Designing a nanobody against a DUF4367 domain-containing protein

The target is a DUF4367 domain-containing protein from Bacillaceae, possibly a single domain of it: MVSYLIAKPSYIPNGYKQVNESFYLAEKDMGEDPTVELEYSNGEASFSTSQQGIAQTNDLEYLWRNFEESESYSLHGFEFVYVKSEKMNATGMRVAVPEKGYKITLIADKLSKEEMEKVLLSMVEK

The starting nanobody, numbered sequentially along its chain, is: QVQLVESGGGLVQAEGSLRLSCLVSGDSISRYALGWYRQAPGKQREFVARILPDGSTSYADSVRGRFTISKDNSKKTLYLQMGSLQPEDTAVYYCRLDQFGFYWGQGTQVTVSS

The predicted pose of the binder on its target:
């Protein structure tokens, strides 16, 4: 199925539970691993994660470019990008794990930066 | 809440045509990327076609020249016109909308007989 371990969060913000999981091959699939998407919801708000090969481009790049604010930083030895959009009333966070060949993109409507960091770290520090 | 409902699937003979529709309930679709994916038995779900807000499109190599993606923002509907259909196009076809998360329809079956 995939050449890398599917990353699932061990930290899930209070009240959220997994409500969906899907796999798909991206537009430029040349035998690479599928994108793995997870969705979590507490009934009012949601967040999703997308684990994909480090060099993969997918539909999320269009959405990602529409965030107006961006901040890059290091945390626990990983490179993070945090993005915000007032227009979309949403935030995003991305962490790259080049030594394992994947990156994870998180999009949320109600999570704080700290909560998003905890979710992503719980997925990649294994 | 956004919901996607596909329709237009069915049984068609090889070299035939079908038009799939995906009705999006809830918000306007004009600002979002929309796409079609498909999943054949025993295979992974794969990209078929995408249309962006500016109207630009892209296609998987296997369908380029045979399929056409389009949309009608006023009707909140995404379309896939499929021509020159072959048995290997047999799959469940899903529409997808990228917004704050990922929205998938429930799928519509397309079966191409030889």

All structures and effects described here come from computational predictions assessed at the binding interface, and none has been measured.

The first variant, G101D in the nanobody's CDR3, is predicted to impair binding. The glycine only grazes target S48, and with aspartate there the complex has no reliable pose. Target E37 lies nearby, so an added negative charge may be unwelcome.

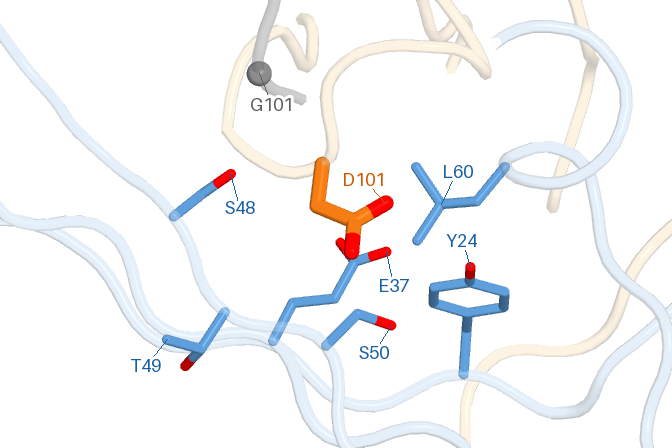
G101D laid onto the earlier pose near target E37, S48 and L60, with the old side chain gray, the new one orange and target residues blue. In every panel, a dashed line is a polar contact in that particular model; a bond that most other predictions lack is treated as absent in the text.

Combining Y59L in CDR2 with G101D is disfavored by the calculation. Nanobody Y59 only brushes target E27, and the variant cannot be placed with confidence. Since G101D does this on its own, we learn little about the leucine, except that it offers no rescue.

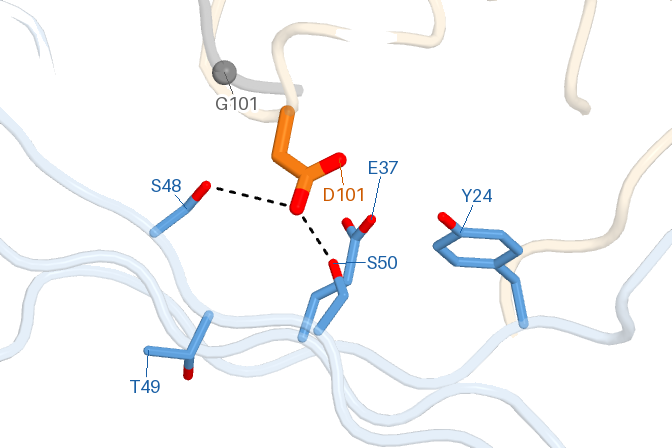
G101D with target Y24, E37, S48, T49 and S50.

With Y59K and the CDR3 substitution F100L, predicted affinity is lower. Nanobody F100 rests against target A90, while Y59 has only its marginal contact with target E27. A lysine might seem a good partner for that glutamate, but no dependable pose emerges, and either substitution could be responsible.

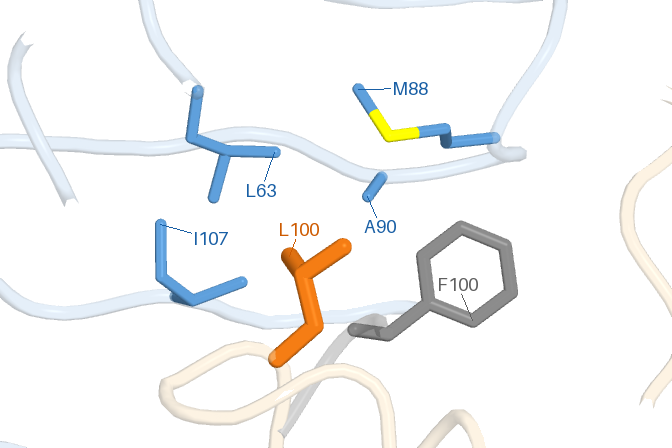
F100L with target L63, M88, A90 and I107.

S58D, in CDR2, is predicted to destabilize the complex. The serine donates a hydrogen bond to target E27, and the aspartate variant has no well-defined pose. The likely trouble is that one carboxylate now faces another.

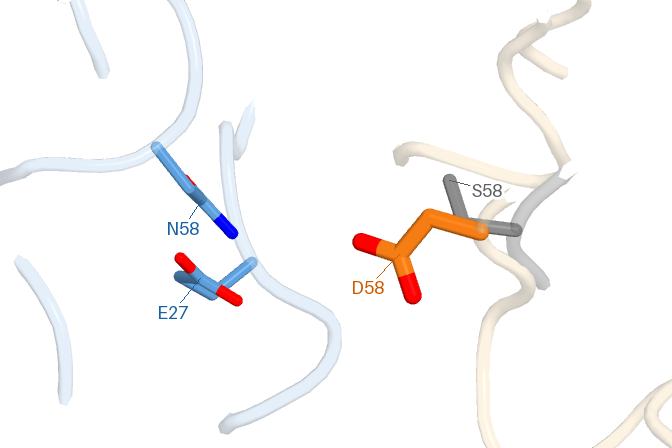
S58D with target E27 and N58.

D98V, in CDR3, is predicted to improve binding. The aspartate sits against target D59, with their like charges close together. Valine keeps that contact without the charge and also packs against target L63, so it probably both relieves repulsion and adds nonpolar surface. Elsewhere, nanobody W104 gains a hydrogen bond to target E37. The variant comes out ahead despite losing the backbone hydrogen bond from nanobody F47 to target L25, the salt bridge from R50 to target D59 and the hydrogen bond from S58 to target E27. It becomes the best design so far.

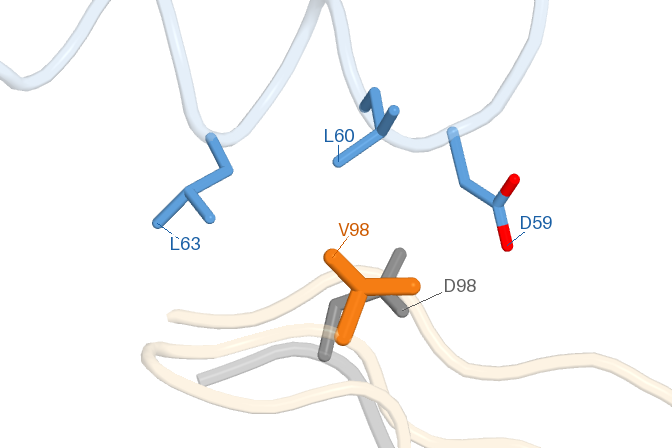
D98V with target D59, L60 and L63.

On that background, L52I in CDR2 together with F100R is favored by the calculation. Isoleucine lies against target Y62 as leucine did, and arginine takes over the phenylalanine's contact with target A90. These contacts do not explain the gain. A positive charge may suit this acidic surface, but the substitutions are not tested separately. Both are carried forward.

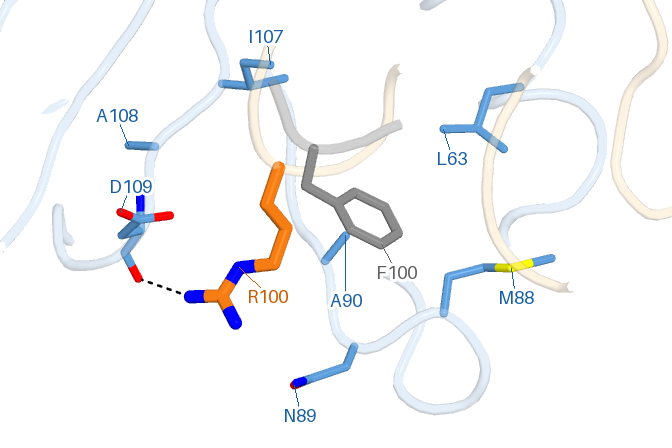
F100R with target M88, N89, A90 and D109.

P53Y in CDR2 with F102E in CDR3 is predicted to impair binding severely. The proline has no persistent contact in the best design so far, but nanobody F102 is well embedded, touching target E37, S48, T49, S50, L60 and I107. The variant has no reliable pose. Replacing that ring with a carboxylate beside E37 is the obvious suspect, although the tyrosine may contribute.

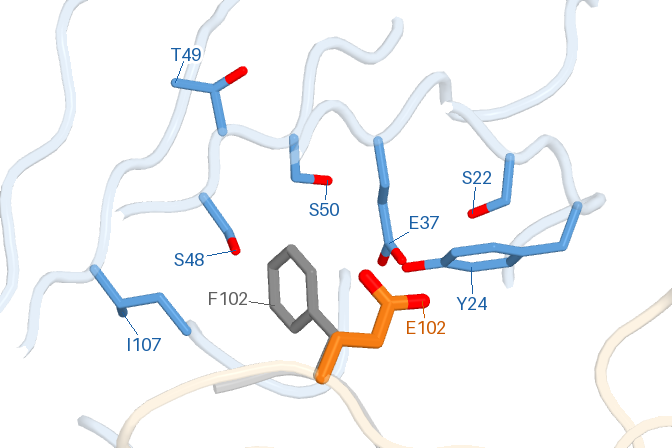
F102E laid onto the earlier pose near target E37, S48, T49, S50 and I107.

The next variant carries D54T, R96T, R100Y and G101L, and its predicted affinity is far lower. Nanobody D54 and G101 make no steady contact, and R100 lies against target A90. Nanobody R96, in CDR3, does much more: it packs on and hydrogen bonds to target Y24 and forms salt bridges with target E37 and D59. Threonine has neither the reach nor the charge for this, which could explain why no convincing pose is found, but the other substitutions cannot be cleared.

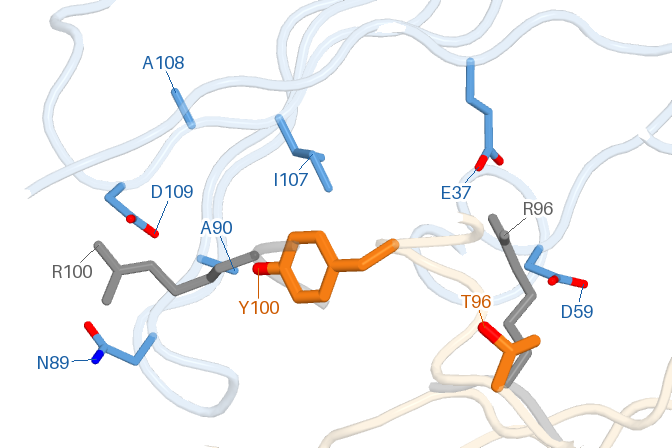
R100Y and R96T laid onto the earlier pose near target E37, D59, A90 and D109.

A33S, in CDR1, is strongly disfavored by the calculation. The alanine has no lasting contact with the target. The serine hydrogen bonds to target E39, but with the nanobody in a different pose, so this bond is not simply added to the existing interface. Why a single hydroxyl has so large an effect is unclear.

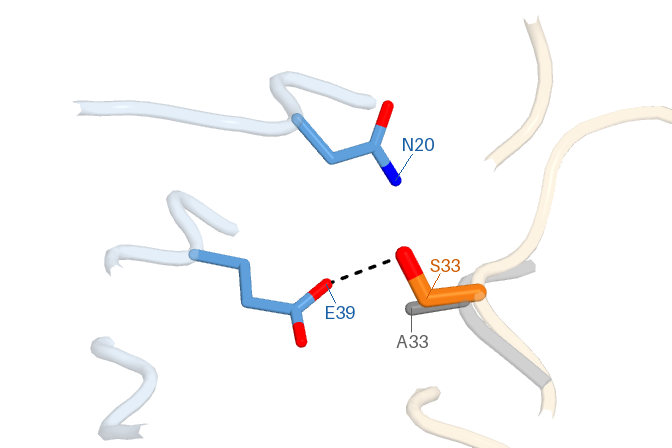
A33S near target N20 and E39, with the old binder laid onto the new pose.

A33F with R50L in CDR2 is predicted to destabilize the complex greatly. In the best design so far, nanobody R50 forms salt bridges with target E27 and D59 and leans on Y62, while A33 makes no steady contact. The variant cannot be positioned with confidence. Leucine cannot pair with the acids, and a phenyl ring may be too bulky in place of the alanine, so either could be at fault.

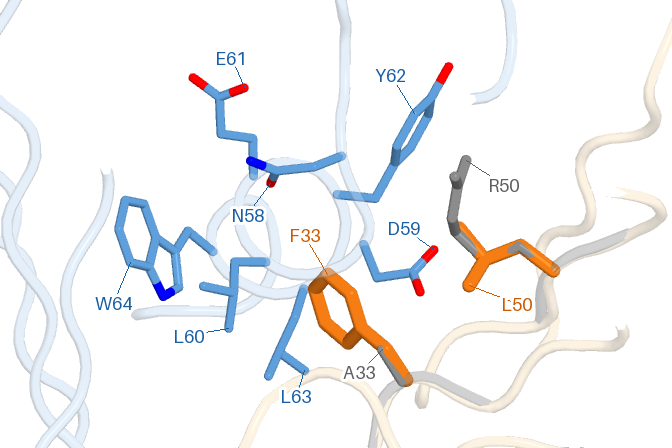
R50L and A33F laid onto the earlier pose near target D59, L60, Y62 and L63.

With R31S, I52N, G101F and F102W together, predicted affinity is higher. In CDR1, serine gives up only the arginine's faint contact with target K87. Nanobody N52 still packs against target Y62 and now hydrogen bonds to it too. The largest change in contacts is at position 101, where the glycine had no steady partner and phenylalanine spreads across target S46, F47, S48, I107, A108 and D109. Next door, W102 keeps the old ring's contacts, reaches target L63 and donates a hydrogen bond to target E37.

Nanobody A33 and P53 also settle against target Y62, and R100 hydrogen bonds to the backbone of target N89. Covering more of the target's strands with aromatic rings is a plausible source of the gain, though this variant cannot apportion the credit. All four substitutions are kept.

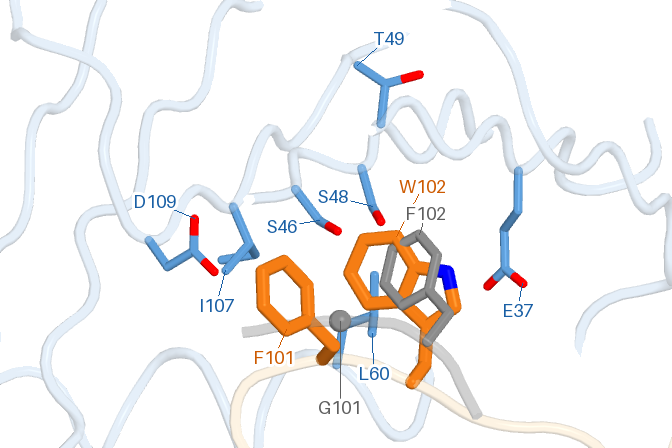
F102W and G101F with target E37, S46, S48, L60, I107 and D109.

For D54Q, in CDR2, the calculation predicts a large loss of affinity. The aspartate has no steady contact with the target, yet the glutamine variant has no trustworthy pose. The contacts offer no explanation, though an effect on the loop's shape is possible.

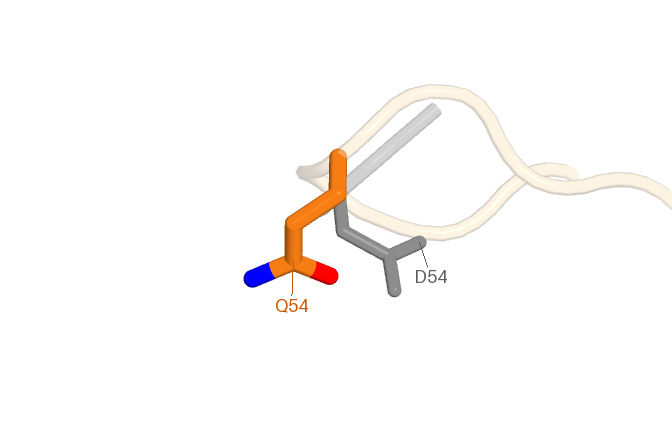
D54Q laid onto the earlier pose, with no target residue close enough to be drawn.

R96Q with R100N is predicted to weaken binding sharply. Nanobody R96 bridges target E37 and D59 and holds Y24. By now R100 also has a substantial role, hydrogen bonding to the backbone of target M88 and N89 and forming a salt bridge with D109. The variant adopts a different pose, in which Q96 has no stable partner and N100 packs on target Y24 and makes a backbone hydrogen bond to target E37. Removing both charges probably takes away anchors that the original orientation needs.

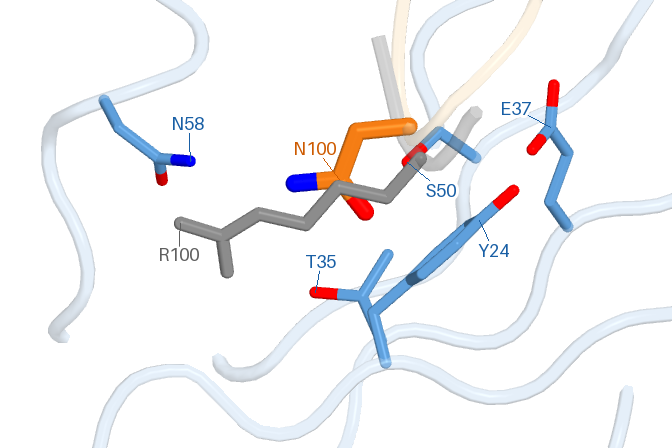
R100N near target Y24, T35 and E37, with the old binder laid onto the new pose.

The calculation heavily disfavors S58Y with F101Y. At nanobody position 58, tyrosine only skims target E27, as serine now does. At 101, the phenylalanine's broad packing gives way to a hydrogen bond from tyrosine to target D109. Nanobody W102 also loses its contact with target L63, and W104 its hydrogen bond to target E37. The hydroxyl may pull the ring from its seat, trading good packing for one polar bond, although S58Y could share the blame.

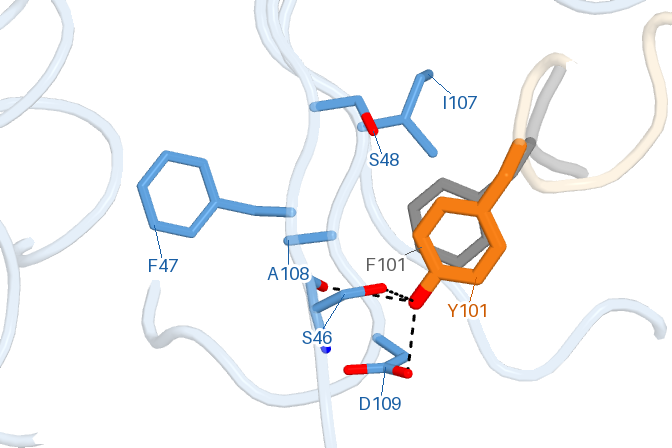
F101Y with target S46, F47, S48, I107, A108 and D109.

Pairing R50L with P53D makes the predicted complex much less stable. The arginine's salt bridge to target E27 and its contact with D59 disappear, leaving leucine against target Y62. The proline's packing on Y62 is replaced by an aspartate that hardly reaches target N66. CDR3 loosens as well, with V98 losing target L60, F101 losing target S48 and W102 losing target L63. This fits a need for positive charge at position 50, but the effect of the new acid cannot be separated from it.

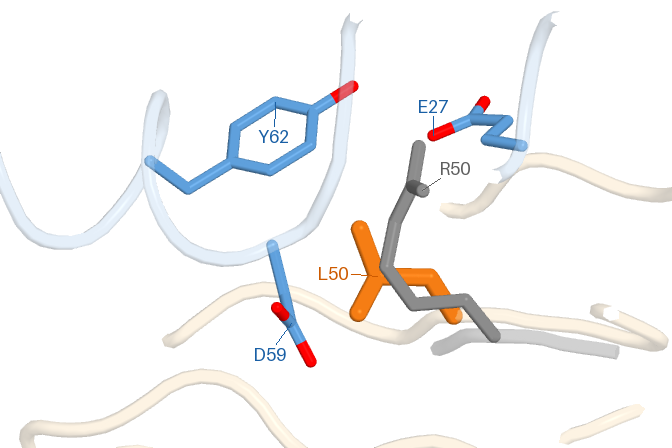
R50L with target E27, D59 and Y62.

W102F, which restores the original residue, lowers predicted affinity. Phenylalanine still touches target E37, S48 and L60, but loses the hydrogen bond to E37 and the packing on T49, S50, L63 and I107. Its neighbors suffer too: R100 no longer packs on target M88, and F101 loses target S48 and I107. This single substitution shows that the calculation prefers tryptophan here, probably because the indole both fills the site and offers an NH to the glutamate.

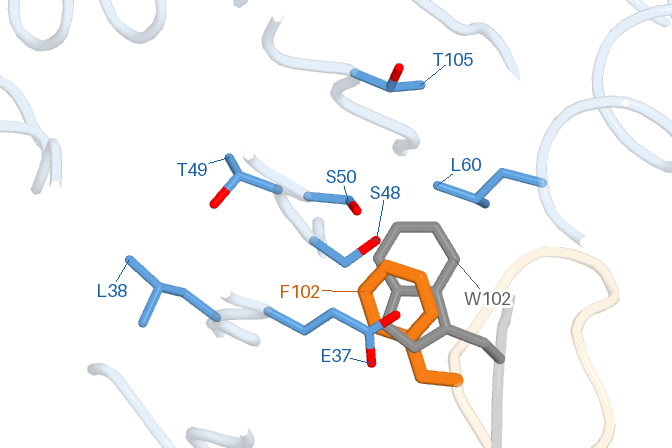
W102F with target E37, S48, T49, S50 and L60.

S28T with L34W, both in CDR1, is predicted to stabilize the complex. Neither position makes steady contact with the target, before or after. Instead, nanobody Y32 now packs against the helical target residues Y62, L63 and N66, while A33 leaves Y62. The effect appears indirect, perhaps a reshaping of the loop that presents Y32 to the helix, and it cannot be assigned to either substitution alone. Both are carried forward.

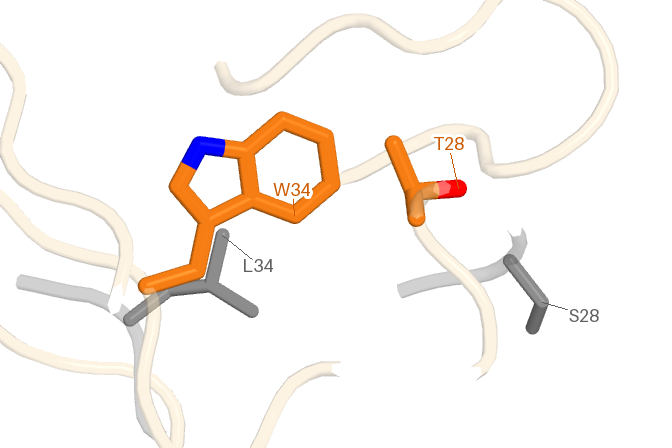
S28T and L34W, with no target residue close enough to be drawn.

For Y32E, R50G, R96V and R100L together, predicted affinity falls steeply. Nanobody Y32 had covered target Y62, L63, N66 and M88, and the arginines had paired with target acids: R50 with E27, R96 with E37 and D59, and R100 with D109. No credible pose remains. Losing an aromatic contact and these salt bridges while adding an acid probably accounts for this, though the individual costs are unknown.

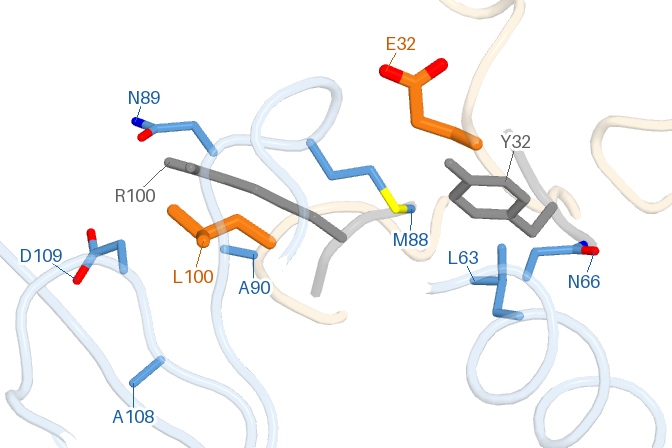
R100L and Y32E laid onto the earlier pose near target L63, N66, M88, A90 and D109.

The best design overall is therefore the one reached with S28T and L34W. It differs from the start by S28T, R31S, L34W, L52N, D98V, F100R, G101F and F102W, has a confidently modelled interface, and is predicted to bind far better. Its sequence is: QVQLVESGGGLVQAEGSLRLSCLVSGDTISSYAWGWYRQAPGKQREFVARINPDGSTSYADSVRGRFTISKDNSKKTLYLQMGSLQPEDTAVYYCRLVQRFWYWGQGTQVTVSS

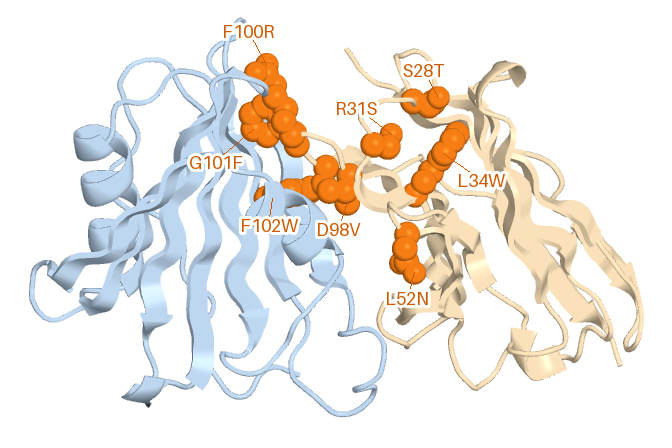
The whole final complex, with the target pale blue, the nanobody pale orange and the side chains that differ from the start as orange spheres.

For this target, the predictions favor a binder that meets the acidic residues with positive charges and covers the surface between them with aromatic rings. In CDR3, that means arginine at 96 for target E37 and D59, arginine at 100 for target D109 and the backbone of M88 and N89, and an uncharged valine at 98 against target D59, L60 and L63. Phenylalanine at 101 and tryptophan at 102 cover the strands around target S48 and I107. The preferences for V98 and W102 are the best established, since each is tested by a single substitution.

Around that core, the predictions favor R50 facing target E27, with nanobody Y32, N52 and P53 gathered on target Y62. The framework completes the interface: nanobody Y37, R45 and W104 pack on target Y24, Q44 on target L25 and P34, and F47 on target E27.

The calculations argue against acids at nanobody positions 58, 98 and 101, and probably 102, and every variant that removes R50 or R96 fares much worse, though always alongside other changes. They also caution against trading ring packing for a lone hydrogen bond, and against assuming that residues with little contact are free to change, since A33S and D54Q each carry a large predicted cost.